# Reshaping a minibinder for a Streptomyces DUF6415 protein

The surface covered by this binder is a patch of exposed leucines bordered by charged side chains, with an acidic loop along one edge. It belongs to a DUF6415 family natural product biosynthesis protein from Streptomyces syringium. The binder is a helical miniprotein of 89 residues.

Target sequence: MYDDLEAVLGEHADPDRADVEVLTKRFREYLAQLVAISGQCHFRHRGEAATAAGRAHIALGDVTPADFGLARSYLRRLALNTLGLLDVLDEDGG

Starting binder: SYSLKELLKKAAKSDSEAEREAAKIMRDRYEEDAKVIRNNPNLSRRQKLRKYAILHEAYESIMLEFLNEGLSLSDMEVLIDAVSDAIKN

Predicted complex (target, then binder):
Amino acid sequence: MYDDLEAVLGEHADPDRADVEVLTKRFREYLAQLVAISGQCHFRHRGEAATAAGRAHIALGDVTPADFGLARSYLRRLALNTLGLLDVLDEDGG
Amino acid sequence: SYSLKELLKKAAKSDSEAEREAAKIMRDRYEEDAKVIRNNPNLSRRQKLRKYAILHEAYESIMLEFLNEGLSLSDMEVLIDAVSDAIKN
């Protein structure tokens, strides 16, 4: 997961078409798992958890764009939402 | 749209001297800002990734607007300064 986060968001991130396709599938899986986990947890900061899960759910509901530029932006959005859920789960997702 | 690296390569190969100069400035400033993030001991790994993403999006947007003739070179540098300040907080 963190190697994939570096590939999408990191200092030297520059995924090509093949990388964008593979990484989008991986991040959709990561995000779906994290959303499911967040739905089973009691959070101390429920507003932040609900916001993060809601944003992730919306991103998962979108169709992967055919246009490469839009697909790249979608992938970055999936990765940022993954970071958001990880932050919530690490704080007190318990 | 294009990644920051693709935009910089396109500008560096341009017939326009202004676009070639912009590419050099943007490349140097990106490396400087990235170093600030990389070397900040108060940022977690996830916090650094988030700031790198902000840099990529901001620099891509600024460079694209410059290439589409919506910005002067001077305006580009003012916007970059604002981005550099934002990542320090």

Every structure and binding effect described here is computed, not measured.

The binder's third helix lies across target L5, L9 and L83, with its arginines facing target E6, D87 and D90 and its glutamates facing target R76. Its second helix meets target E11, and its N-terminus reaches target D14. Each step modifies the current lead, the best design so far, and is compared with it.

## Step 1: R to Y at position 46, L to F at position 49

These two aromatic replacements are predicted to be very harmful. Binder R46 hydrogen-bonds to target Y2 and forms salt bridges with D87 and D90, whereas tyrosine only rests against L83 and D87. Binder F49 keeps the leucine's contacts and adds target G10, but neighboring binder R50 loses its bridge to D87. Lost charge pairing or added bulk could be responsible.

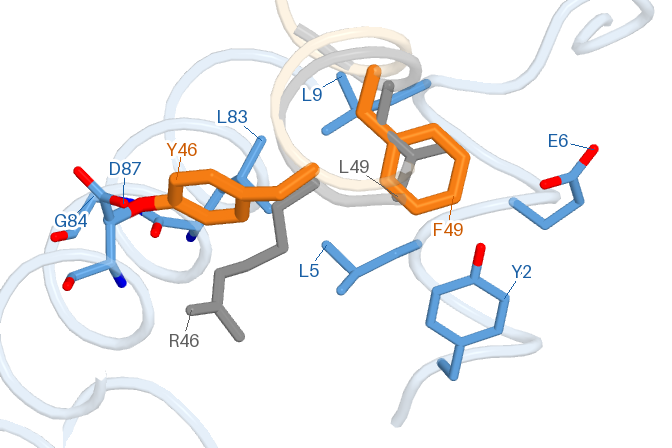
Binder R to Y at 46 and L to F at 49 near target Y2, L9, L83 and D87, with old side chains gray, new ones orange and target residues blue. In every panel, a dashed line is a polar contact in that particular model; some don't hold up in repeat predictions, and the text doesn't count them.

## Step 2: S to R at position 3, R to M at position 38

The modelled interaction gets weaker with this pair. Where binder S3 offers a hydrogen bond to target D14, arginine forms a salt bridge and also reaches F68 and R72. In the second helix, however, binder M38 gives up the salt bridge to target E11 and hardly meets it. That loss may outweigh the gain, although neither replacement is tested alone.

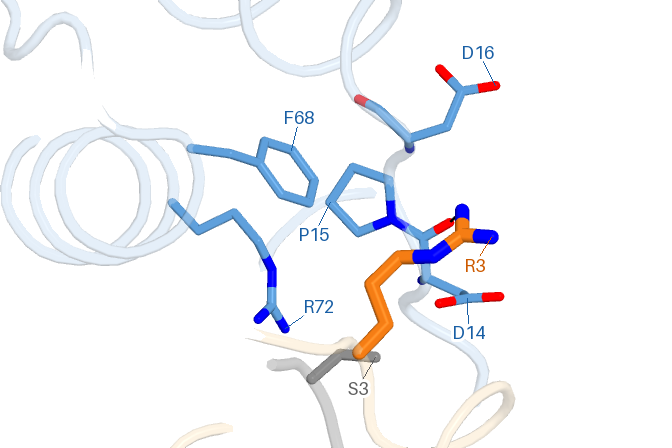
Binder S to R at 3 beside target D14, F68 and R72.

## Step 3: R to I at position 50

Isoleucine here is computed to be unfavorable. It still lies against target L83, as binder R50 does, but cannot pair with D87. Arginine suits this boundary between nonpolar and acidic surface because it has both a hydrocarbon stem and a charged tip, and the tip appears to matter.

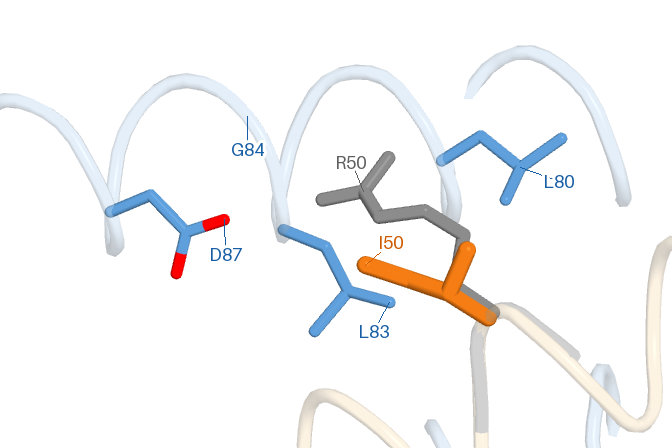
Binder R to I at 50 beside target L83 and D87.

## Step 4: Y to E at position 2, E to D at position 60

Together these replacements are predicted to be helpful, and the variant becomes the current lead. Binder E60 pairs with target R76 alone, while the shorter D60 bridges both R72 and R76. Binder Y2 has no lasting contact, and E2 only grazes target F68 and R72. Binder A53 also shifts from target L9 to L80. The extra salt bridge is a plausible cause, but the credit belongs to the pair.

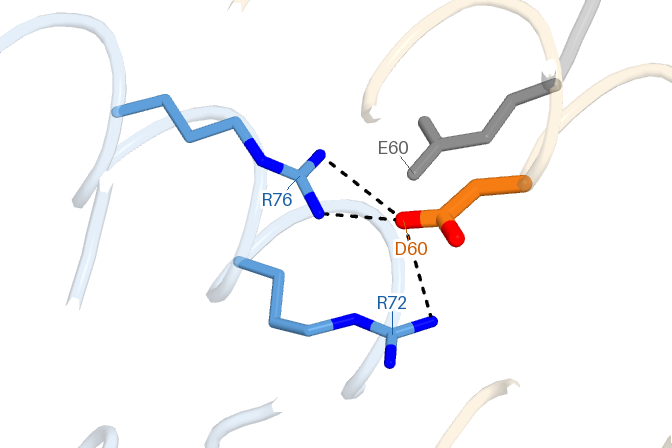
Binder E to D at 60 with target R72 and R76.

## Step 5: S to P at position 1, E to D at position 57

This variant is less likely to bind, by the model. Binder D57 retains the glutamate's salt bridge to target R76 but drops its hydrogen bond to S73. At the binder's first position, serine and proline both merely brush the target near F68. The lost bond is the clearest change, though proline could also disturb the N-terminus.

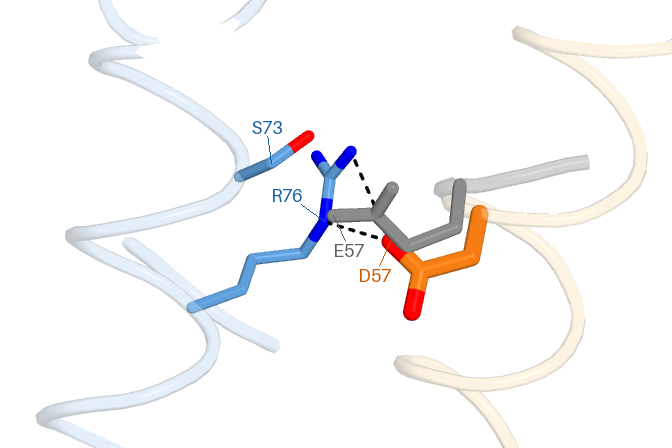
Binder E to D at 57 with target S73 and R76.

## Step 6: R to E at position 46, L to I at position 49

The combination is predicted to be severely damaging. Binder E46 keeps the hydrogen bond to target Y2, but loses both salt bridges and puts a negative charge near D87. Binder I49 touches target L5 and loses L83. Repulsion is a reasonable suspect, yet this pair cannot separate it from the altered packing.

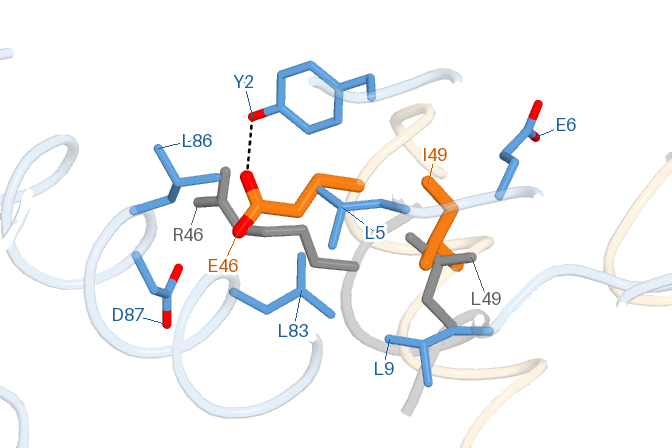
Binder R to E at 46 and L to I at 49 among target Y2, L5, L9, L83 and D87.

## Step 7: R to K at position 50

Lysine is predicted to be harmless, with no clear gain, so the current lead keeps arginine. Binder K50 preserves the contact with target L83 and the bridge to D87, and also touches L80. Set beside the isoleucine result, this suggests that a long, positive side chain matters more than which one it is.

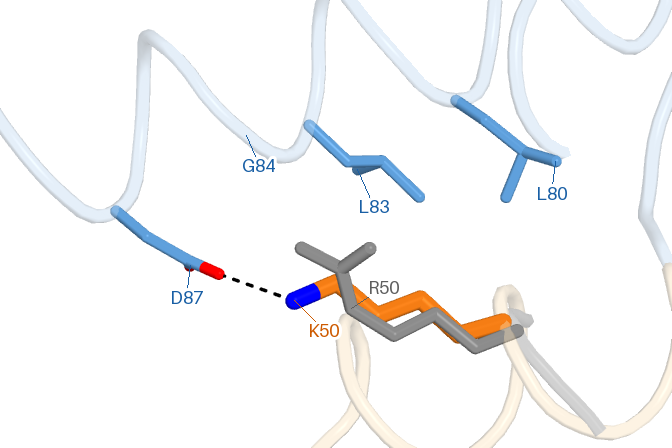
Binder R to K at 50 beside target L80, L83 and D87.

## Step 8: R to H at position 46

The modelled interaction stays about the same, and histidine is not adopted. Binder H46 lacks the arginine's salt bridges, but hydrogen-bonds to target Y2 and D87 and still lies against Y2 and L83. A full positive charge therefore seems dispensable here when suitable hydrogen bonds take its place.

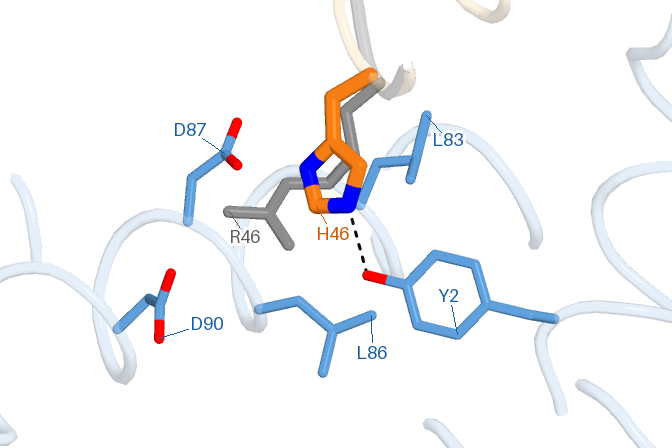
Binder R to H at 46 with target Y2, L83, D87 and D90.

## Step 9: S to T at position 3

Threonine is computed to be favorable and joins E2 and D60 in the current lead. Binder S3 hydrogen-bonds to target D14, whereas T3 nestles against both D14 and D16. Its extra methyl group may fit the acidic loop more snugly. In this design, the backbone of binder L4 and K5 supplies hydrogen bonds to D14.

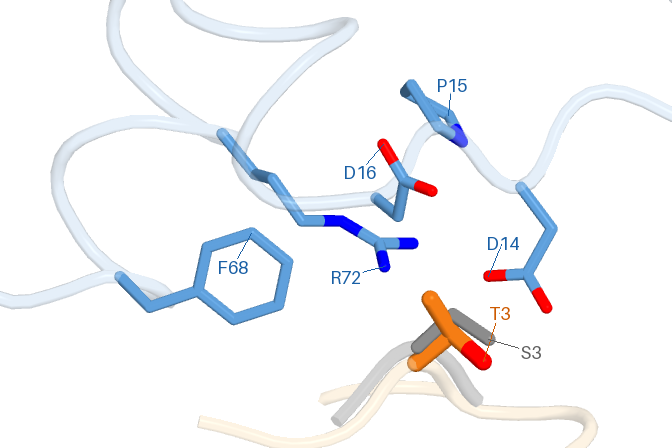
Binder S to T at 3 beside target D14 and D16.

## Step 10: Y to M at position 52

The modelled interaction gets much weaker with methionine. Binder Y52 covers target G10 and E11, while M52 reaches only E11. Glycine leaves backbone exposed, which a flat ring probably covers better than a flexible chain. Farther away, binder T3 loses its contacts with target D14 and D16.

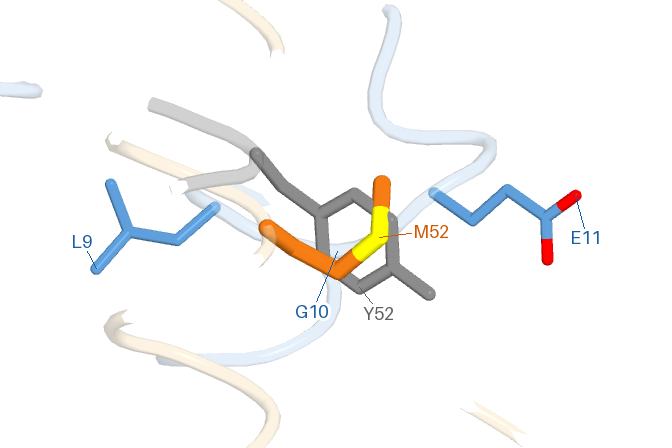
Binder Y to M at 52 over target G10 and E11.

## Step 11: L to M at position 49

This replacement is predicted to be tolerated but brings no advantage, so leucine stays. Binder M49 still touches target L9 and L83, exchanging E6 for L5. Methionine is nonpolar, flexible and close to leucine in size, which may let it adapt to the same patch.

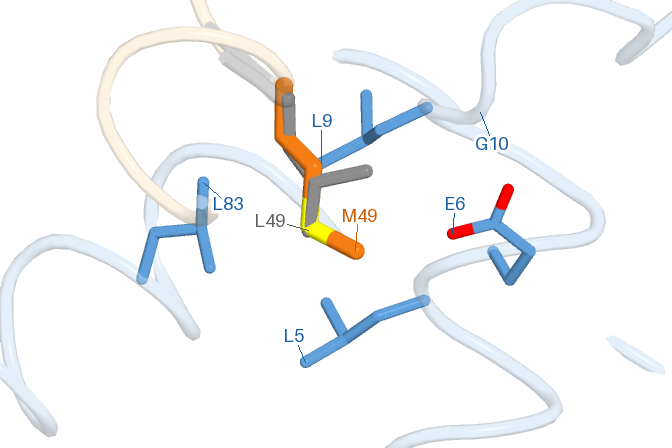
Binder L to M at 49 among target L5, E6, L9 and L83.

## Step 12: L to Y at position 4, K to M at position 5

With these replacements the binder is far less likely to bind, by the model. Both original residues hydrogen-bond to target D14 through their backbone. Those bonds disappear, leaving binder Y4 without a stable partner and M5 simply touching D14. Since the side chains do not make these bonds, the loss suggests that the start of the first helix is displaced.

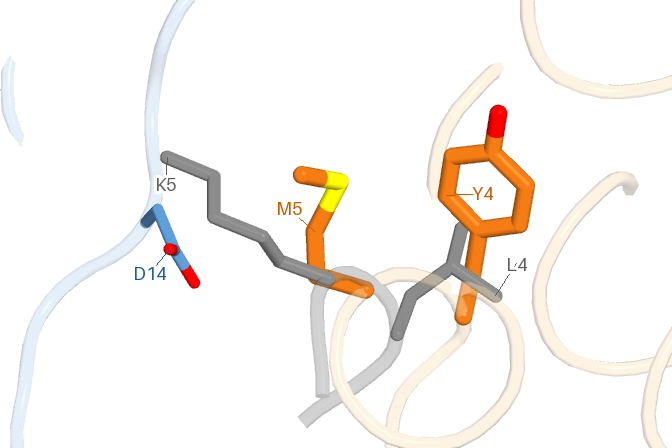
Binder L to Y at 4 and K to M at 5 near target D14, with the old binder superimposed on the new pose.

## Step 13: R to H at position 50, E to D at position 57

This pair is computed to be strongly unfavorable. Binder H50 stays against target L83 but trades the salt bridge with D87 for a hydrogen bond. Binder D57 again keeps its bridge to target R76 and loses S73. The result fits a preference for positive charge at binder position 50, without isolating it.

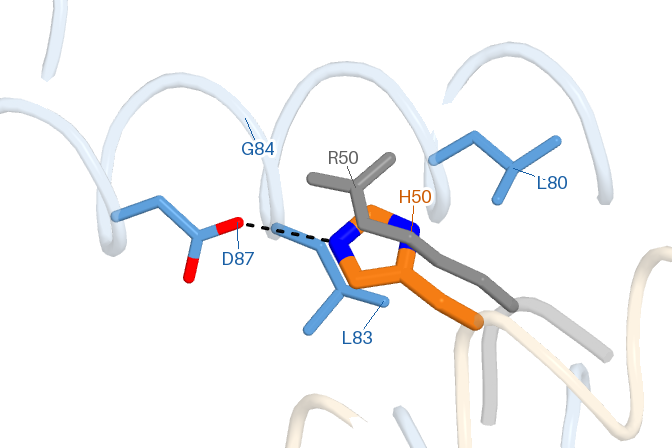
Binder R to H at 50 beside target L83 and D87.

## Step 14: Y to W at position 52

Tryptophan is predicted to be harmful, though less so than methionine. Binder W52 covers target G10 and E11 just as tyrosine does, so its own contacts do not explain the decline. Binder H56 loses a hydrogen bond to the backbone of target L9, hinting that the larger ring nudges the helix.

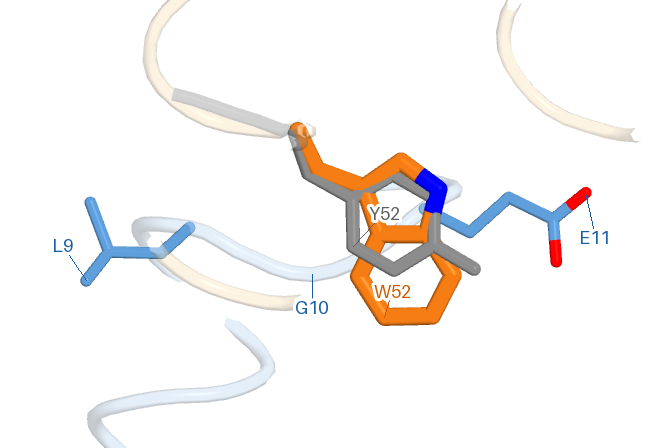
Binder Y to W at 52 over target L9, G10 and E11.

## Step 15: R to M at position 45, D to Y at position 60

Removing these two charges is predicted to be highly damaging. Binder M45 still touches target Y2 but loses the salt bridge to E6. Binder Y60 finds no consistent contact where aspartate pairs with target R72 and R76. Charge pairing disappears at both ends of the helix's contact face, and either loss could dominate.

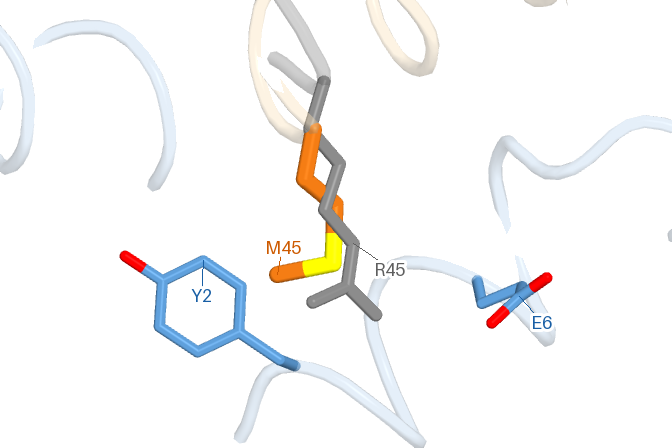
Binder R to M at 45 beside target Y2 and E6.

## Step 16: R to D at position 46, L to Q at position 49

These replacements are computed to be very unfavorable. The variant has no reliable bound structure, so its contacts cannot be read. On chemical grounds, binder D46 would face the like charges of target D87 and D90, and Q49 would bring a polar amide to L9 and L83.

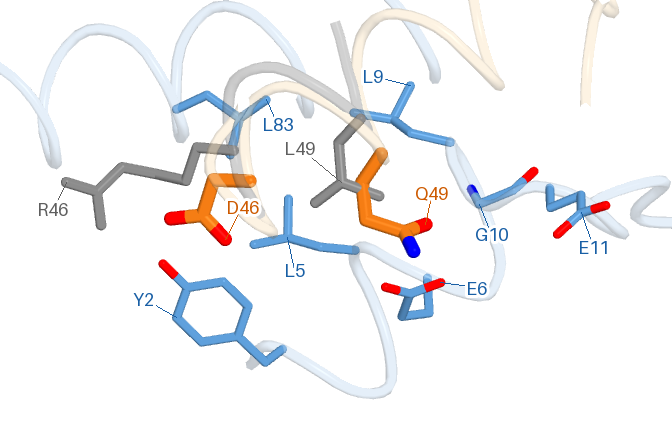
Binder R to D at 46 and L to Q at 49 near target Y2, L9 and L83, with the variant superimposed on the earlier design's pose.

## Step 17: L to I at position 49

On its own, isoleucine makes the modelled interaction far weaker. Binder I49 keeps target E6, L9 and L83 and even adds L5, so the local contacts offer no explanation. Branching next to the backbone may seat the helix differently from leucine or methionine, and binder T3 does lose target D14 and D16. This replacement alone could account for the outcome of step 6.

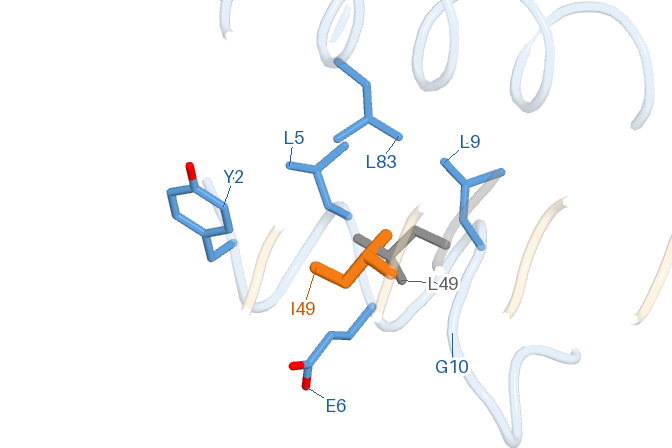
Binder L to I at 49 among target L5, E6, L9 and L83.

## Step 18: E to D at position 57, L to S at position 79

The pair is predicted to be harmless, without improving on the current lead, and is not kept. Binder D57 once more holds target R76 and loses S73. Binder position 79, in the fourth helix, has no persistent target contact as either residue. The bond to S73 thus looks expendable, which shifts suspicion in steps 5 and 13 toward the accompanying replacements.

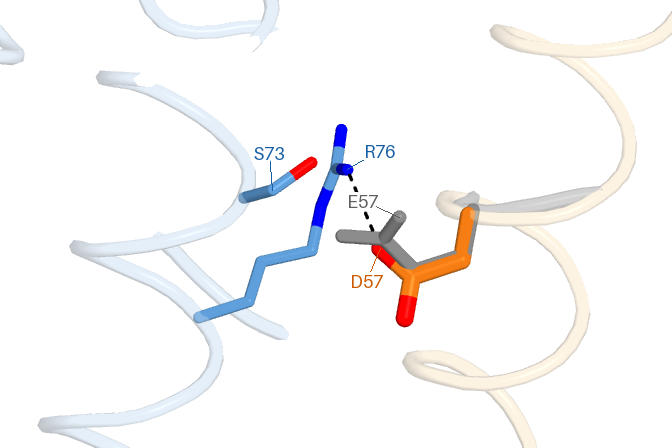
Binder E to D at 57 with target S73 and R76.

## The resulting design

The best design comes from step 9 and carries Y to E at position 2, S to T at position 3 and E to D at position 60. It is much more likely to bind than the starting design, by the model, and its interface is predicted with confidence.

Final binder: SETLKELLKKAAKSDSEAEREAAKIMRDRYEEDAKVIRNNPNLSRRQKLRKYAILHEAYDSIMLEFLNEGLSLSDMEVLIDAVSDAIKN

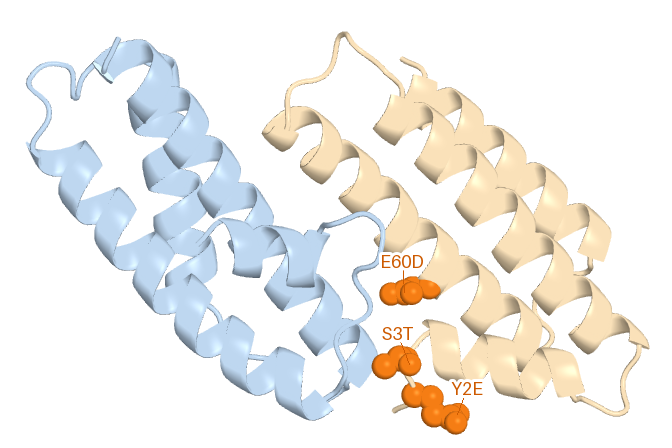
The whole final complex, with the target pale blue, the binder pale orange and side chains that differ from the start as orange spheres.

## What this target wants from a binder

The predictions favor a closely fitted center on the third helix. Binder position 49 suits leucine or methionine against target L9 and L83, and isoleucine is best avoided. At binder position 52, tyrosine over target G10 and E11 fares better than tryptophan and much better than methionine.

Around that center, they favor complementary polar groups. Binder position 50 prefers arginine or lysine for target D87, and position 46 accepts arginine or histidine between target Y2 and D87. Binder positions 57 and 60 suit acids facing target R76, with D60 also reaching R72. Binder R38 and R45 pair with target E11 and E6 and seem worth keeping, though they are only ever replaced alongside another residue. The same caveat applies to avoiding acids at binder position 46.

At the acidic loop, the predictions favor binder T3 against target D14 and D16, with the backbone of binder L4 and K5 bonded to D14. Several of the largest predicted losses involve the binder slipping from this loop, even after distant replacements, so a new side chain should be judged by its effect on the whole interface.